Target, a YCII-related domain-containing protein from Micrococcales: MAQEYVVLLHGDERVWAEAEEAARATAYAAHGRFVEQCEERGHTITGGAELAPAGTSLLVRVPEVGGAPVVTDGPFLETVEQLGGYYQVRTDDVHDLARLVAGLLLGPEDGTVEIRPVVTEGETEAAGADVAARATADA

Starting design, a 68-residue minibinder: SEPERMTRRLLMLFAVKYLRFLQKMDAKGQGDPEEVKALIAETKAKMARLEAEGEADGEPEIEEAVMR

Folding the sequences together gives this model.
């Protein structure tokens, strides 16, 4: 069964911003190749975008129950790697997708790509039913 | 279809950024001239195919948005 994943591209924003144009161009070409390979190998890209620097985000909290919201600027965590982009991909072979993703890590950022399954009502219910069925059979 | 439009949009955006760099490289005489010119031609051909596919689907032309 095909499942949906979010491909989260983490990297050092300073390294990216300070990289030479050639290095950034090579990274964009690698992204183009990744998209082509996904199409060729049956991974369906359903979304994606490059994100602005994490410092441009807004953080919203409600510190007390029923209280007023507090809005501050990002980043959410002060870490070396920040989320810089994403893809949304539907596939029945996430390990093959992971092999393609490795090509994106050849860019100027010393980054990490995280592939996380999207929770869906039907898939969640099916997985829960399967677990229950196994428990009953073991009893 | 919507996934096909997303794929074409992403491919075009990446190709535009790559082409701009290649054209700057060519103008400055950097790299192997034959290789750089071949890459430019290849990238332009890819972009033309993407535009033709998008026009057949009624997709609006992609604006020159800079992905950062």
């Amino acid at each position: 069964m095909a499942q949906e994943y979010v491909v989260l591209l983490h990297g050092d924003e300073r390294v990216w911003a300070e990289a030479e144009e050639a290095a950034r161009a090579t990274a964009y070409a690698a992204h183009g190749r990744f998209v082509e390979q996904c199409e060729e190998r049956g991974h369906t890209i359903t979304g994606g975008a490059e994100l602005a620097p994490a410092g441009t985000s807004l953080l919203v909290r409600v510190p007390e129950v029923g209280g007023a919201p507090v809005v501050t600027d990002g980043p959410f965590l002060e870490t070396v790697e920040q989320l810089g982009g994403y893809y949304q991909v539907r596939t029945d072979d996430v390990h093959d997708l992971a092999r393609l993703v490795a090509g994106l890590l050849l860019g100027p950022e010393d980054g990490t790509v995280e592939i996380r399954p999207v929770v869906t009502e039907g898939e969640t219910e099916a997985a829960g039913a399967d677990v229950a069925a196994r428990a009953t059979a073991d009893a | 279809s919507e996934p096909e439009r997303m794929t074409r949009r992403l491919l075009m955006l990446f190709a535009v950024k790559y082409l701009r760099f290649l054209q700057k490289m060519d103008a400055k005489g950097q790299g192997d001239p034959e290789e750089v010119k071949a890459l430019i031609a290849e990238t332009k051909a890819k972009m033309a195919r993407l535009e033709a596919e998008g026009e057949a689907d009624g997709e609006p032309e992609i604006e020159e948005a800079v992905m950062r």

The site combines a helical stretch of the target, from E21 to E39, with strand residues T44 to G48, E50 and Y87. The binder lays its first helix across this surface, and its second helix adds a salt bridge from K46 to target E36.

The effect of each mutation is inferred from modelling, so structures and outcomes alike are computed, not measured. Every mutant is built on the best design so far and compared with it, and its mutations are dropped unless I say they are kept.

## Mutant 1: M6H, L11R

Binder M6 lies against target I45 and G47, and binder L11 against target G32, V35 and E36. The M6H/L11R variant is predicted to lose a great deal of affinity. No reliable bound structure emerges. Two greasy contacts turn polar at once, which may be the trouble, but I can't apportion the blame.

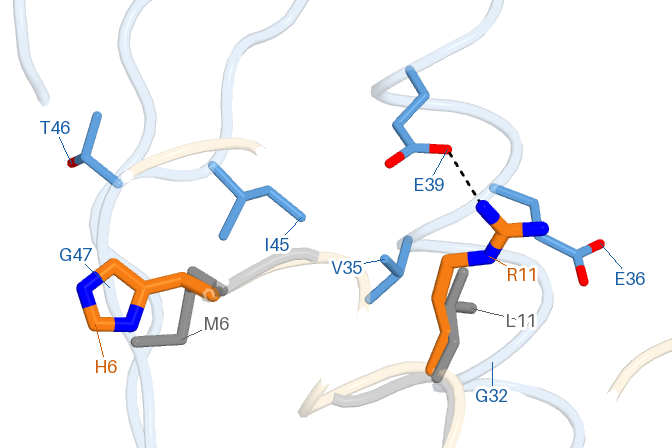
M6H and L11R near target V35, E36, I45 and G47, with old side chains gray, new ones orange and target residues blue. Dashes in these pictures mark polar contacts in a single prediction; a bond that most other predictions lack is treated as absent in the text.

## Mutant 2: L10E, F21D, R68P

Binder L10 touches target Y87, F21 covers target E21, A22 and A25, and R68 has no steady partner. Together, L10E, F21D and R68P severely impair predicted binding, and the model cannot place the binder with confidence. Putting a charge on nonpolar position 10 could be costly, as could aspartate's poor fit to a helix.

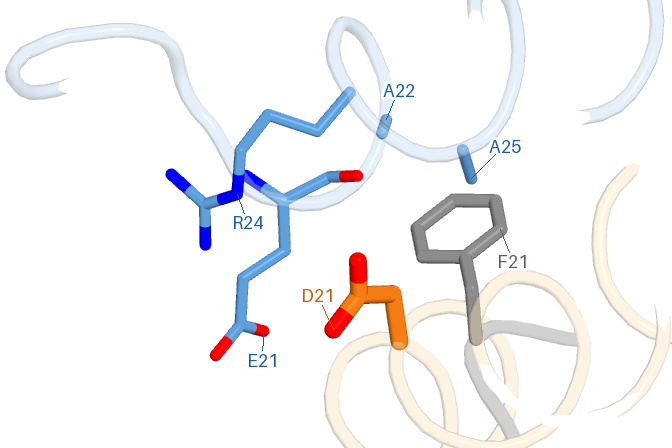
F21D beside target E21, A22, R24 and A25.

## Mutant 3: F14P

Binder F14 sits in the middle of the site, among target Y28, H31, G32, V35 and Y87. The computed affinity of the F14P variant comes out far behind, with no dependable docking. Proline lacks the backbone NH needed for helical hydrogen bonding, so it probably distorts the main binding helix.

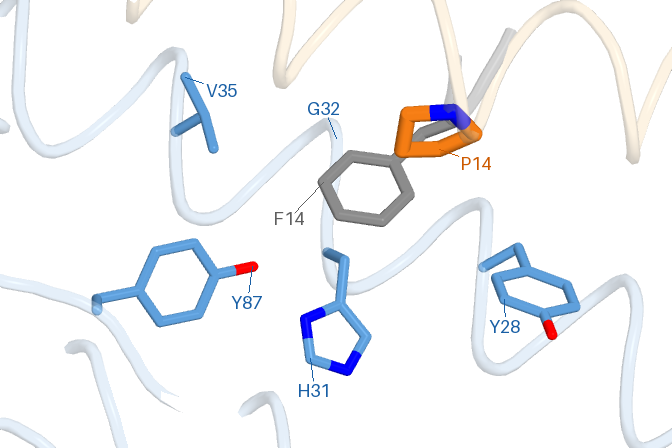
F14P with target Y28, H31, G32, V35 and Y87.

## Mutant 4: L10F, L11M, M67L

Binder L10 meets target Y87, L11 meets target G32, V35 and E36, and M67 is a loop residue outside the interface. With L10F, L11M and M67L, the binder is expected to bind about as before. F10 additionally reaches target V35, I45, G47 and G48, while M11 loses G32. There seems to be room for a ring here, though more contacts need not mean a better design.

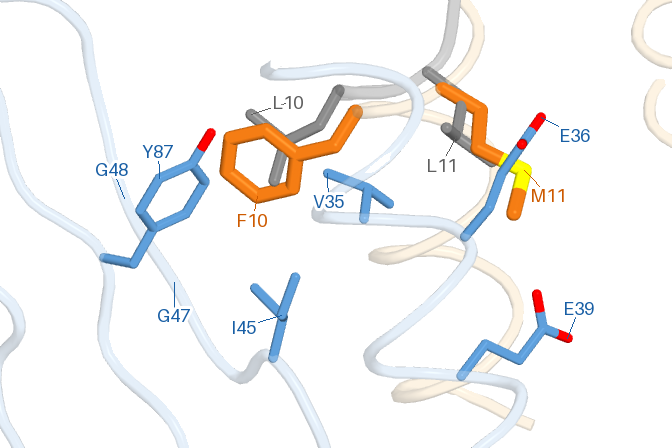
L10F and L11M near target V35, E36, I45, G47, G48 and Y87.

## Mutant 5: M6Y, F14H

Binder M6 rests on the target strand at I45 and G47, and F14 on the central patch around target H31. M6Y with F14H renders the binder much less potent in the prediction. There is no trustworthy complex to inspect. A rigid tyrosine may fit the strand badly, or histidine may suit the center poorly.

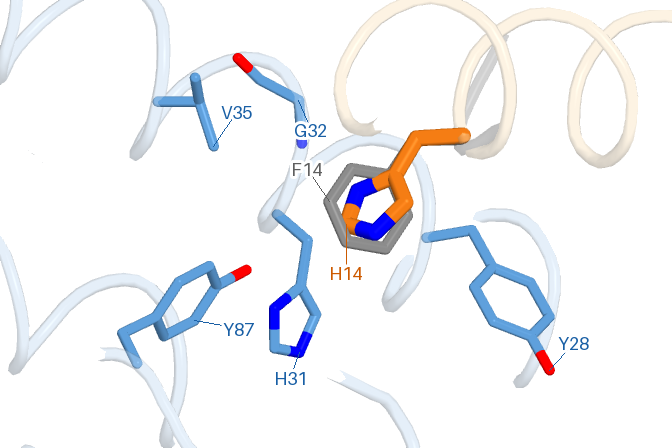
F14H among target Y28, H31, G32, V35 and Y87.

## Mutant 6: M6S, F14N, M67L

The same strand contact (binder M6) and central contact (binder F14) change, along with the noncontacting M67. If M6S, F14N and M67L are made, predicted binding is comparable. S6 hydrogen bonds to the backbone of target T46, and N14 to that of target Y28 and G32. These bonds plausibly offset the lost packing, so neither position strictly needs a large hydrophobe.

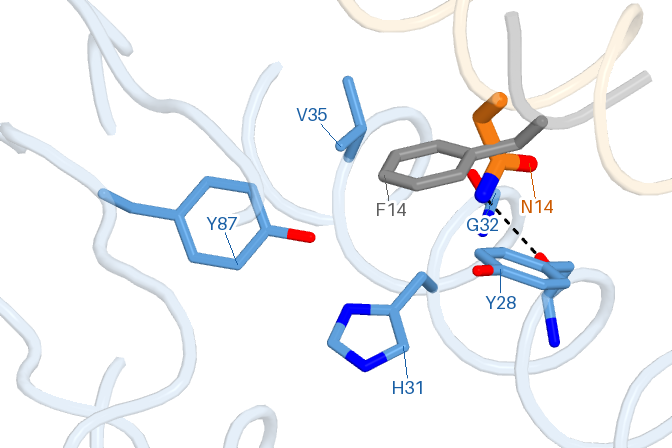
F14N with target Y28, H31, G32, V35 and Y87.

## Mutant 7: K17V, K46N, M67N

Binder K17 leans on target Y28, K46 pairs with target E36, and M67 has no partner. The K17V/K46N/M67N variant loses much of its predicted affinity and finds no convincing position on the target. Removing two lysines that face an acidic surface is a likely cause, and valine is also a poor helix former.

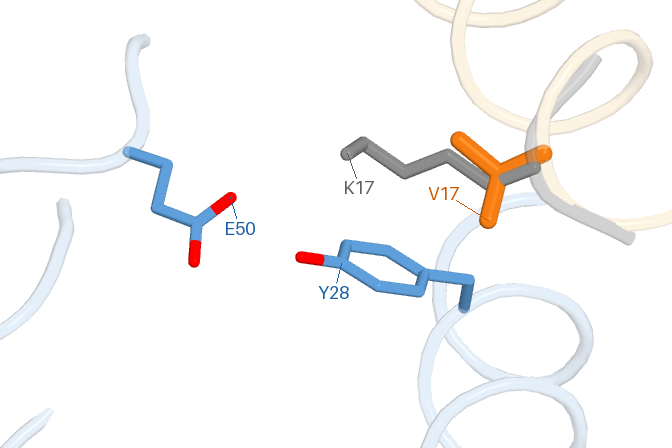
K17V near target Y28 and E50.

## Mutant 8: P3I, F14A, M67I

Binder P3 touches target T44, F14 occupies the central patch, and M67 is off the interface. The combination of P3I, F14A and M67I sharply weakens modelled binding, leaving the binder's placement uncertain. Alanine offers neither phenylalanine's packing nor asparagine's side-chain hydrogen bonds, which could explain it, although it isn't tested alone.

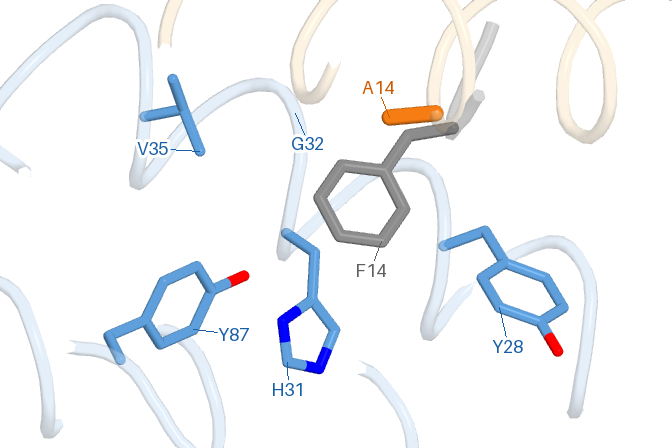
F14A with target Y28, H31, G32, V35 and Y87.

## Mutant 9: Y18I, M67H

Binder Y18 lies over target A25 and A29, while M67 makes no lasting contact. The predicted affinity of the Y18I/M67H variant comes out ahead, and both mutations are kept. I18 touches target Y28 and A29, binder L10 picks up target V35, and H67 still has no partner. The helix may be settling differently, but the contacts don't show which mutation helps.

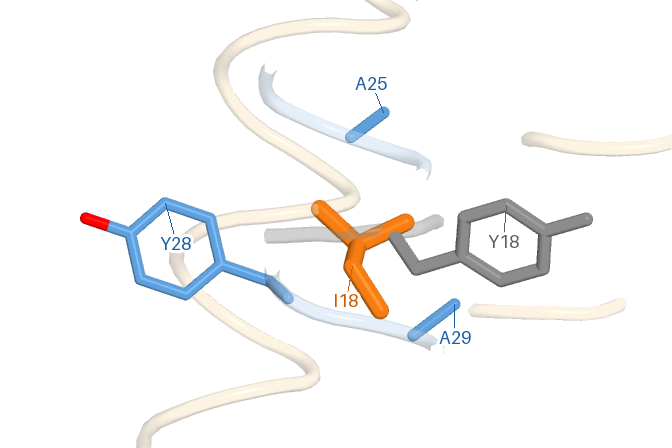
Y18I beside target A25, Y28 and A29.

## Mutant 10: L11K, F14L, I18Y

Binder L11 contacts target G32, V35 and E36, F14 contacts target Y28, H31 and Y87, and I18 contacts target Y28 and A29. With L11K, F14L and I18Y, the binder is predicted to bind more avidly. All three are kept, which restores the original tyrosine.

K11 still touches target V35 and adds a salt bridge to target E39. L14 retains only target H31, and Y18 returns to target A25 and A29. Lysine looks well suited to position 11, with a greasy stem for the valine and a charged tip for the glutamate, though the gain belongs to the set.

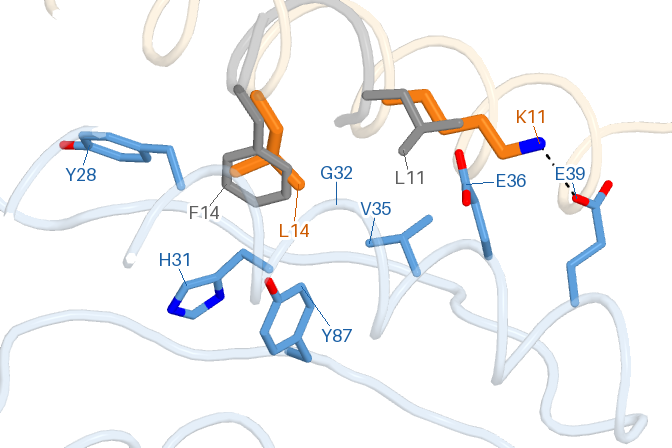
L11K and F14L near target Y28, H31, V35, E36 and E39.

## Mutant 11: K24E

Binder K24 rests against target E21. K24E renders the binder neither more nor less potent in the model. E24 stays in contact despite the like charges, and binder Q30 gains a hydrogen bond to the same target glutamate. That bond may compensate, or water may screen the repulsion at this end of the site.

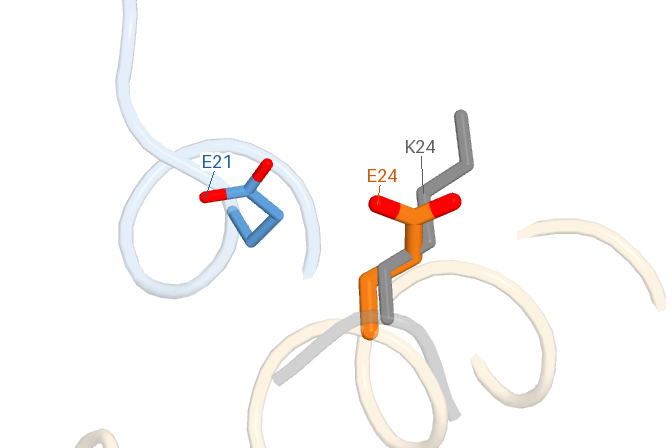
K24E next to target E21.

## Mutant 12: T7Y, K17R, K46Y

Binder T7 only grazes target V35, E39 and I45. K17 lies on target Y28 and now pairs with target E50, while K46 pairs with target E36. If T7Y, K17R and K46Y are made, binding is predicted to be far poorer.

Y7 reaches target C38, E39, I45 and the H43 backbone, and R17 keeps lysine's partners. Y46 trades the salt bridge for a hydrogen bond. That trade may hurt, but the contacts hardly explain so large a drop.

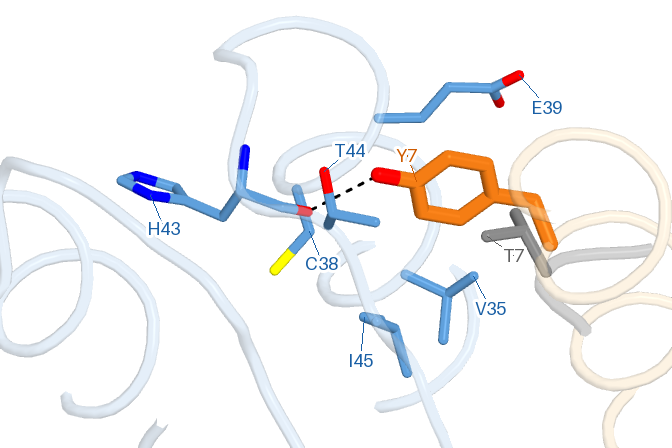
T7Y with target V35, C38, E39, H43 and I45.

## Mutant 13: F21E

Binder F21 sits against target E21, R24, A25 and Y28. The F21E variant gains predicted affinity, and the mutation is kept. The new glutamate still lies along target R24, A25 and Y28 and forms a salt bridge with R24, while binder Q30 hydrogen bonds to target E21.

As a lone mutation, it earns the credit, most likely through charge pairing with the packing largely preserved. The aspartate in mutant 2 is shorter and came with other changes, so it doesn't rule out an acid here.

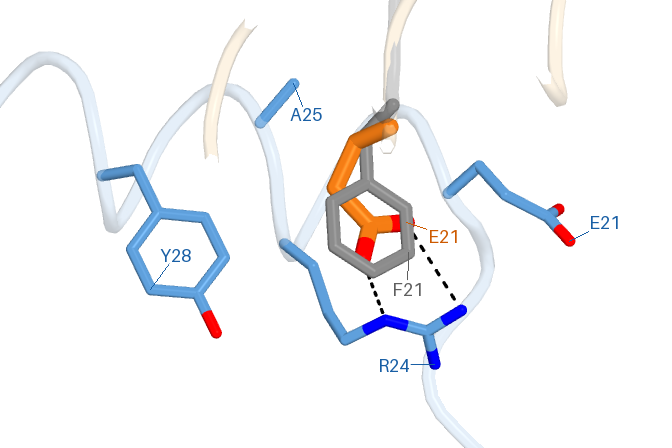
F21E with target E21, R24, A25 and Y28.

## Mutant 14: P3S, M25F

Binder P3 contacts target T44, and M25 contacts target E21 and A22. P3S with M25F impairs predicted binding. S3 merely brushes target T44 and I45, F25 holds only target A22, and binder Q30 loses its hydrogen bond. Loosening both ends of the interface probably accounts for the loss.

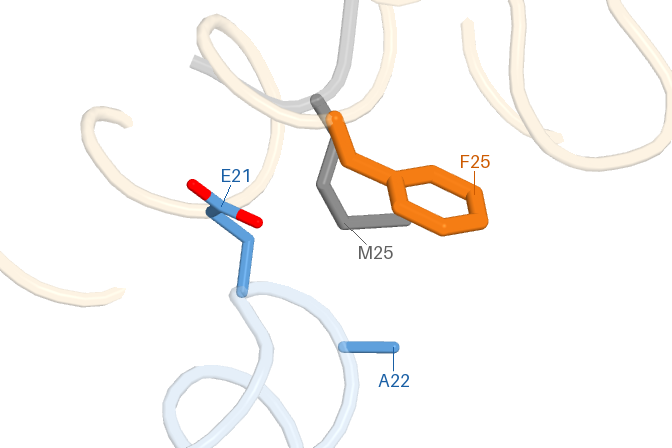
M25F beside target E21 and A22.

## Mutant 15: K17R, Y18W

Binder K17 engages target Y28 and E50, and Y18 covers target A25 and A29. The computed affinity of the K17R/Y18W variant falls well behind. Both new residues keep the same partners, so the contacts give no explanation. The bulkier side chains may simply fit less well.

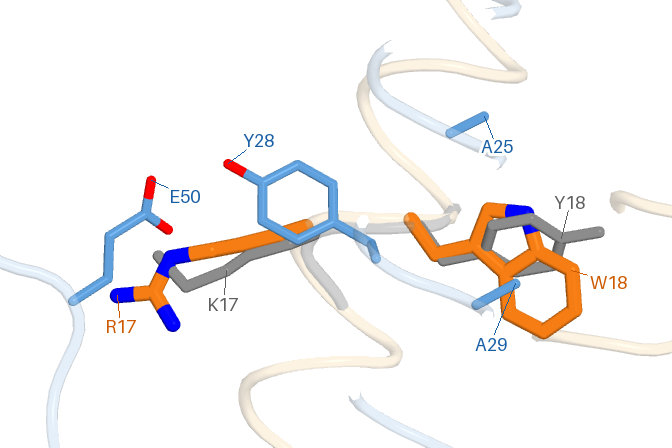
K17R and Y18W with target A25, Y28, A29 and E50.

## Mutant 16: K17R, E21K, Q30N

Binder K17 pairs with target E50, binder E21 pairs with target R24, and Q30 hydrogen bonds to target E21. With K17R, E21K and Q30N, the binder is expected to bind far less avidly.

K21 finds target E21 but sits close to the positive R24. N30 loses its contact, and binder K28 loses a salt bridge to target E21. The charge reversal is a good suspect, though R17 also appears in mutants 12 and 15.

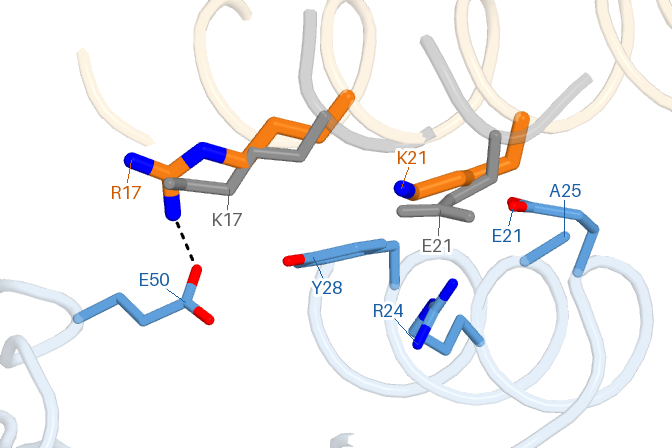
E21K and K17R with target E21, R24, Y28 and E50.

## Mutant 17: K11Q, Y18P, E21P

Binder K11 and E21 form salt bridges with target E39 and R24, respectively, and Y18 covers target A25 and A29. K11Q, Y18P and E21P render the binder much less potent in the prediction. Q11 hydrogen bonds to the backbone of target G32, but both salt bridges are gone. Two prolines probably also disrupt the helix, so this says little about glutamine.

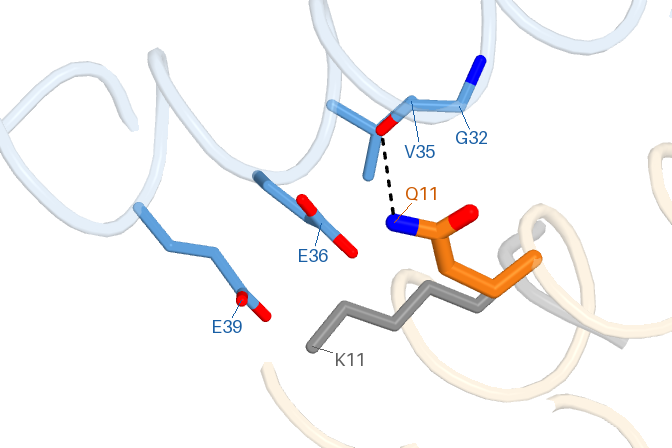
K11Q near target G32, V35, E36 and E39.

## Mutant 18: K11R, E21K, Q30E

Binder K11 engages target V35 and E39, binder E21 pairs with target R24, and Q30 bonds to target E21. If K11R, E21K and Q30E are made, modelled binding is much poorer. R11 keeps lysine's contacts, but K21 again lies near target R24, and E30 approaches target E20. These two like-charge pairs are the likeliest cause.

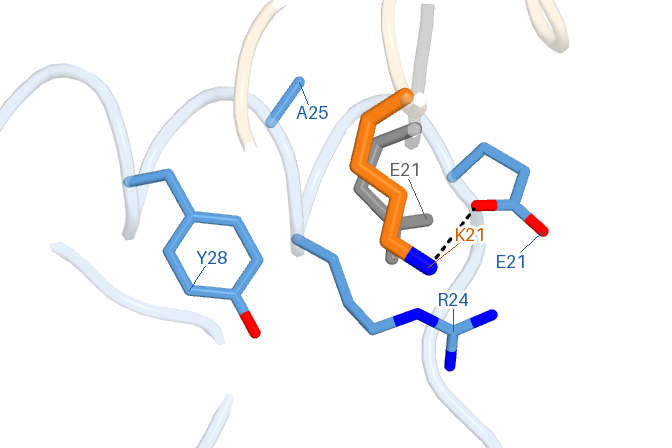
E21K with target E21, R24, A25 and Y28.

## Mutant 19: K17Y, Y18W

Binder K17 contacts target Y28 and E50, and Y18 contacts target A25 and A29. The K17Y/Y18W variant suffers a large predicted loss of affinity, and no reliable complex forms. Tyrosine cannot replace the salt bridge to E50, and adjacent large rings may crowd the interface.

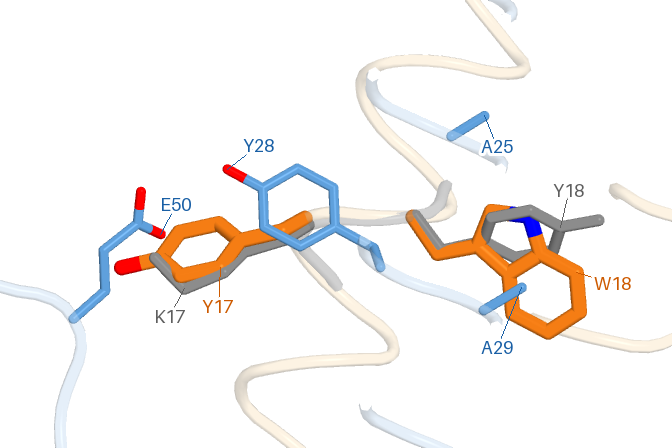
K17Y and Y18W with target A25, Y28, A29 and E50.

## What the target wants

The best design overall is mutant 13: SEPERMTRRLKMLLAVKYLRELQKMDAKGQGDPEEVKALIAETKAKMARLEAEGEADGEPEIEEAVHR

It differs from the start by L11K, F14L, F21E and M67H, and is predicted to bind far better, with a confidently modelled interface.

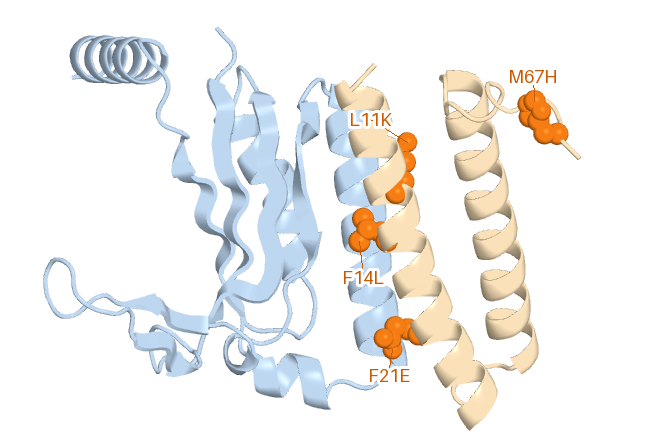
The final complex, with the target pale blue, the binder pale orange and side chains that differ from the start as orange spheres.

The predictions favor an unbroken helix with nonpolar contacts flanked by matched charges. On the binder, P3, M6 and L10 cover the target strands, L14 meets target H31, and Y18 lies over target A25 and A29. Position 14 needn't be aromatic, since leucine is carried forward and asparagine is tolerated alongside M6S.

For charges, they favor glutamate at binder position 21 against target R24, the only gain traced to one mutation. Lysines at binder positions 11, 17 and 46 answer target E39, E50 and E36. Binder M25, K28 and Q30 gather around target E21, where binder position 24 accepts either charge.

The predictions argue against proline in the middle of the binding helix. They also disfavor lysine at binder position 21, tryptophan at 18 and replacing K17 or K46, though those changes appear only in combinations. Extra bulk is no dependable route either, as neither mutant 4 nor mutant 12 turns its added contacts into better predicted binding.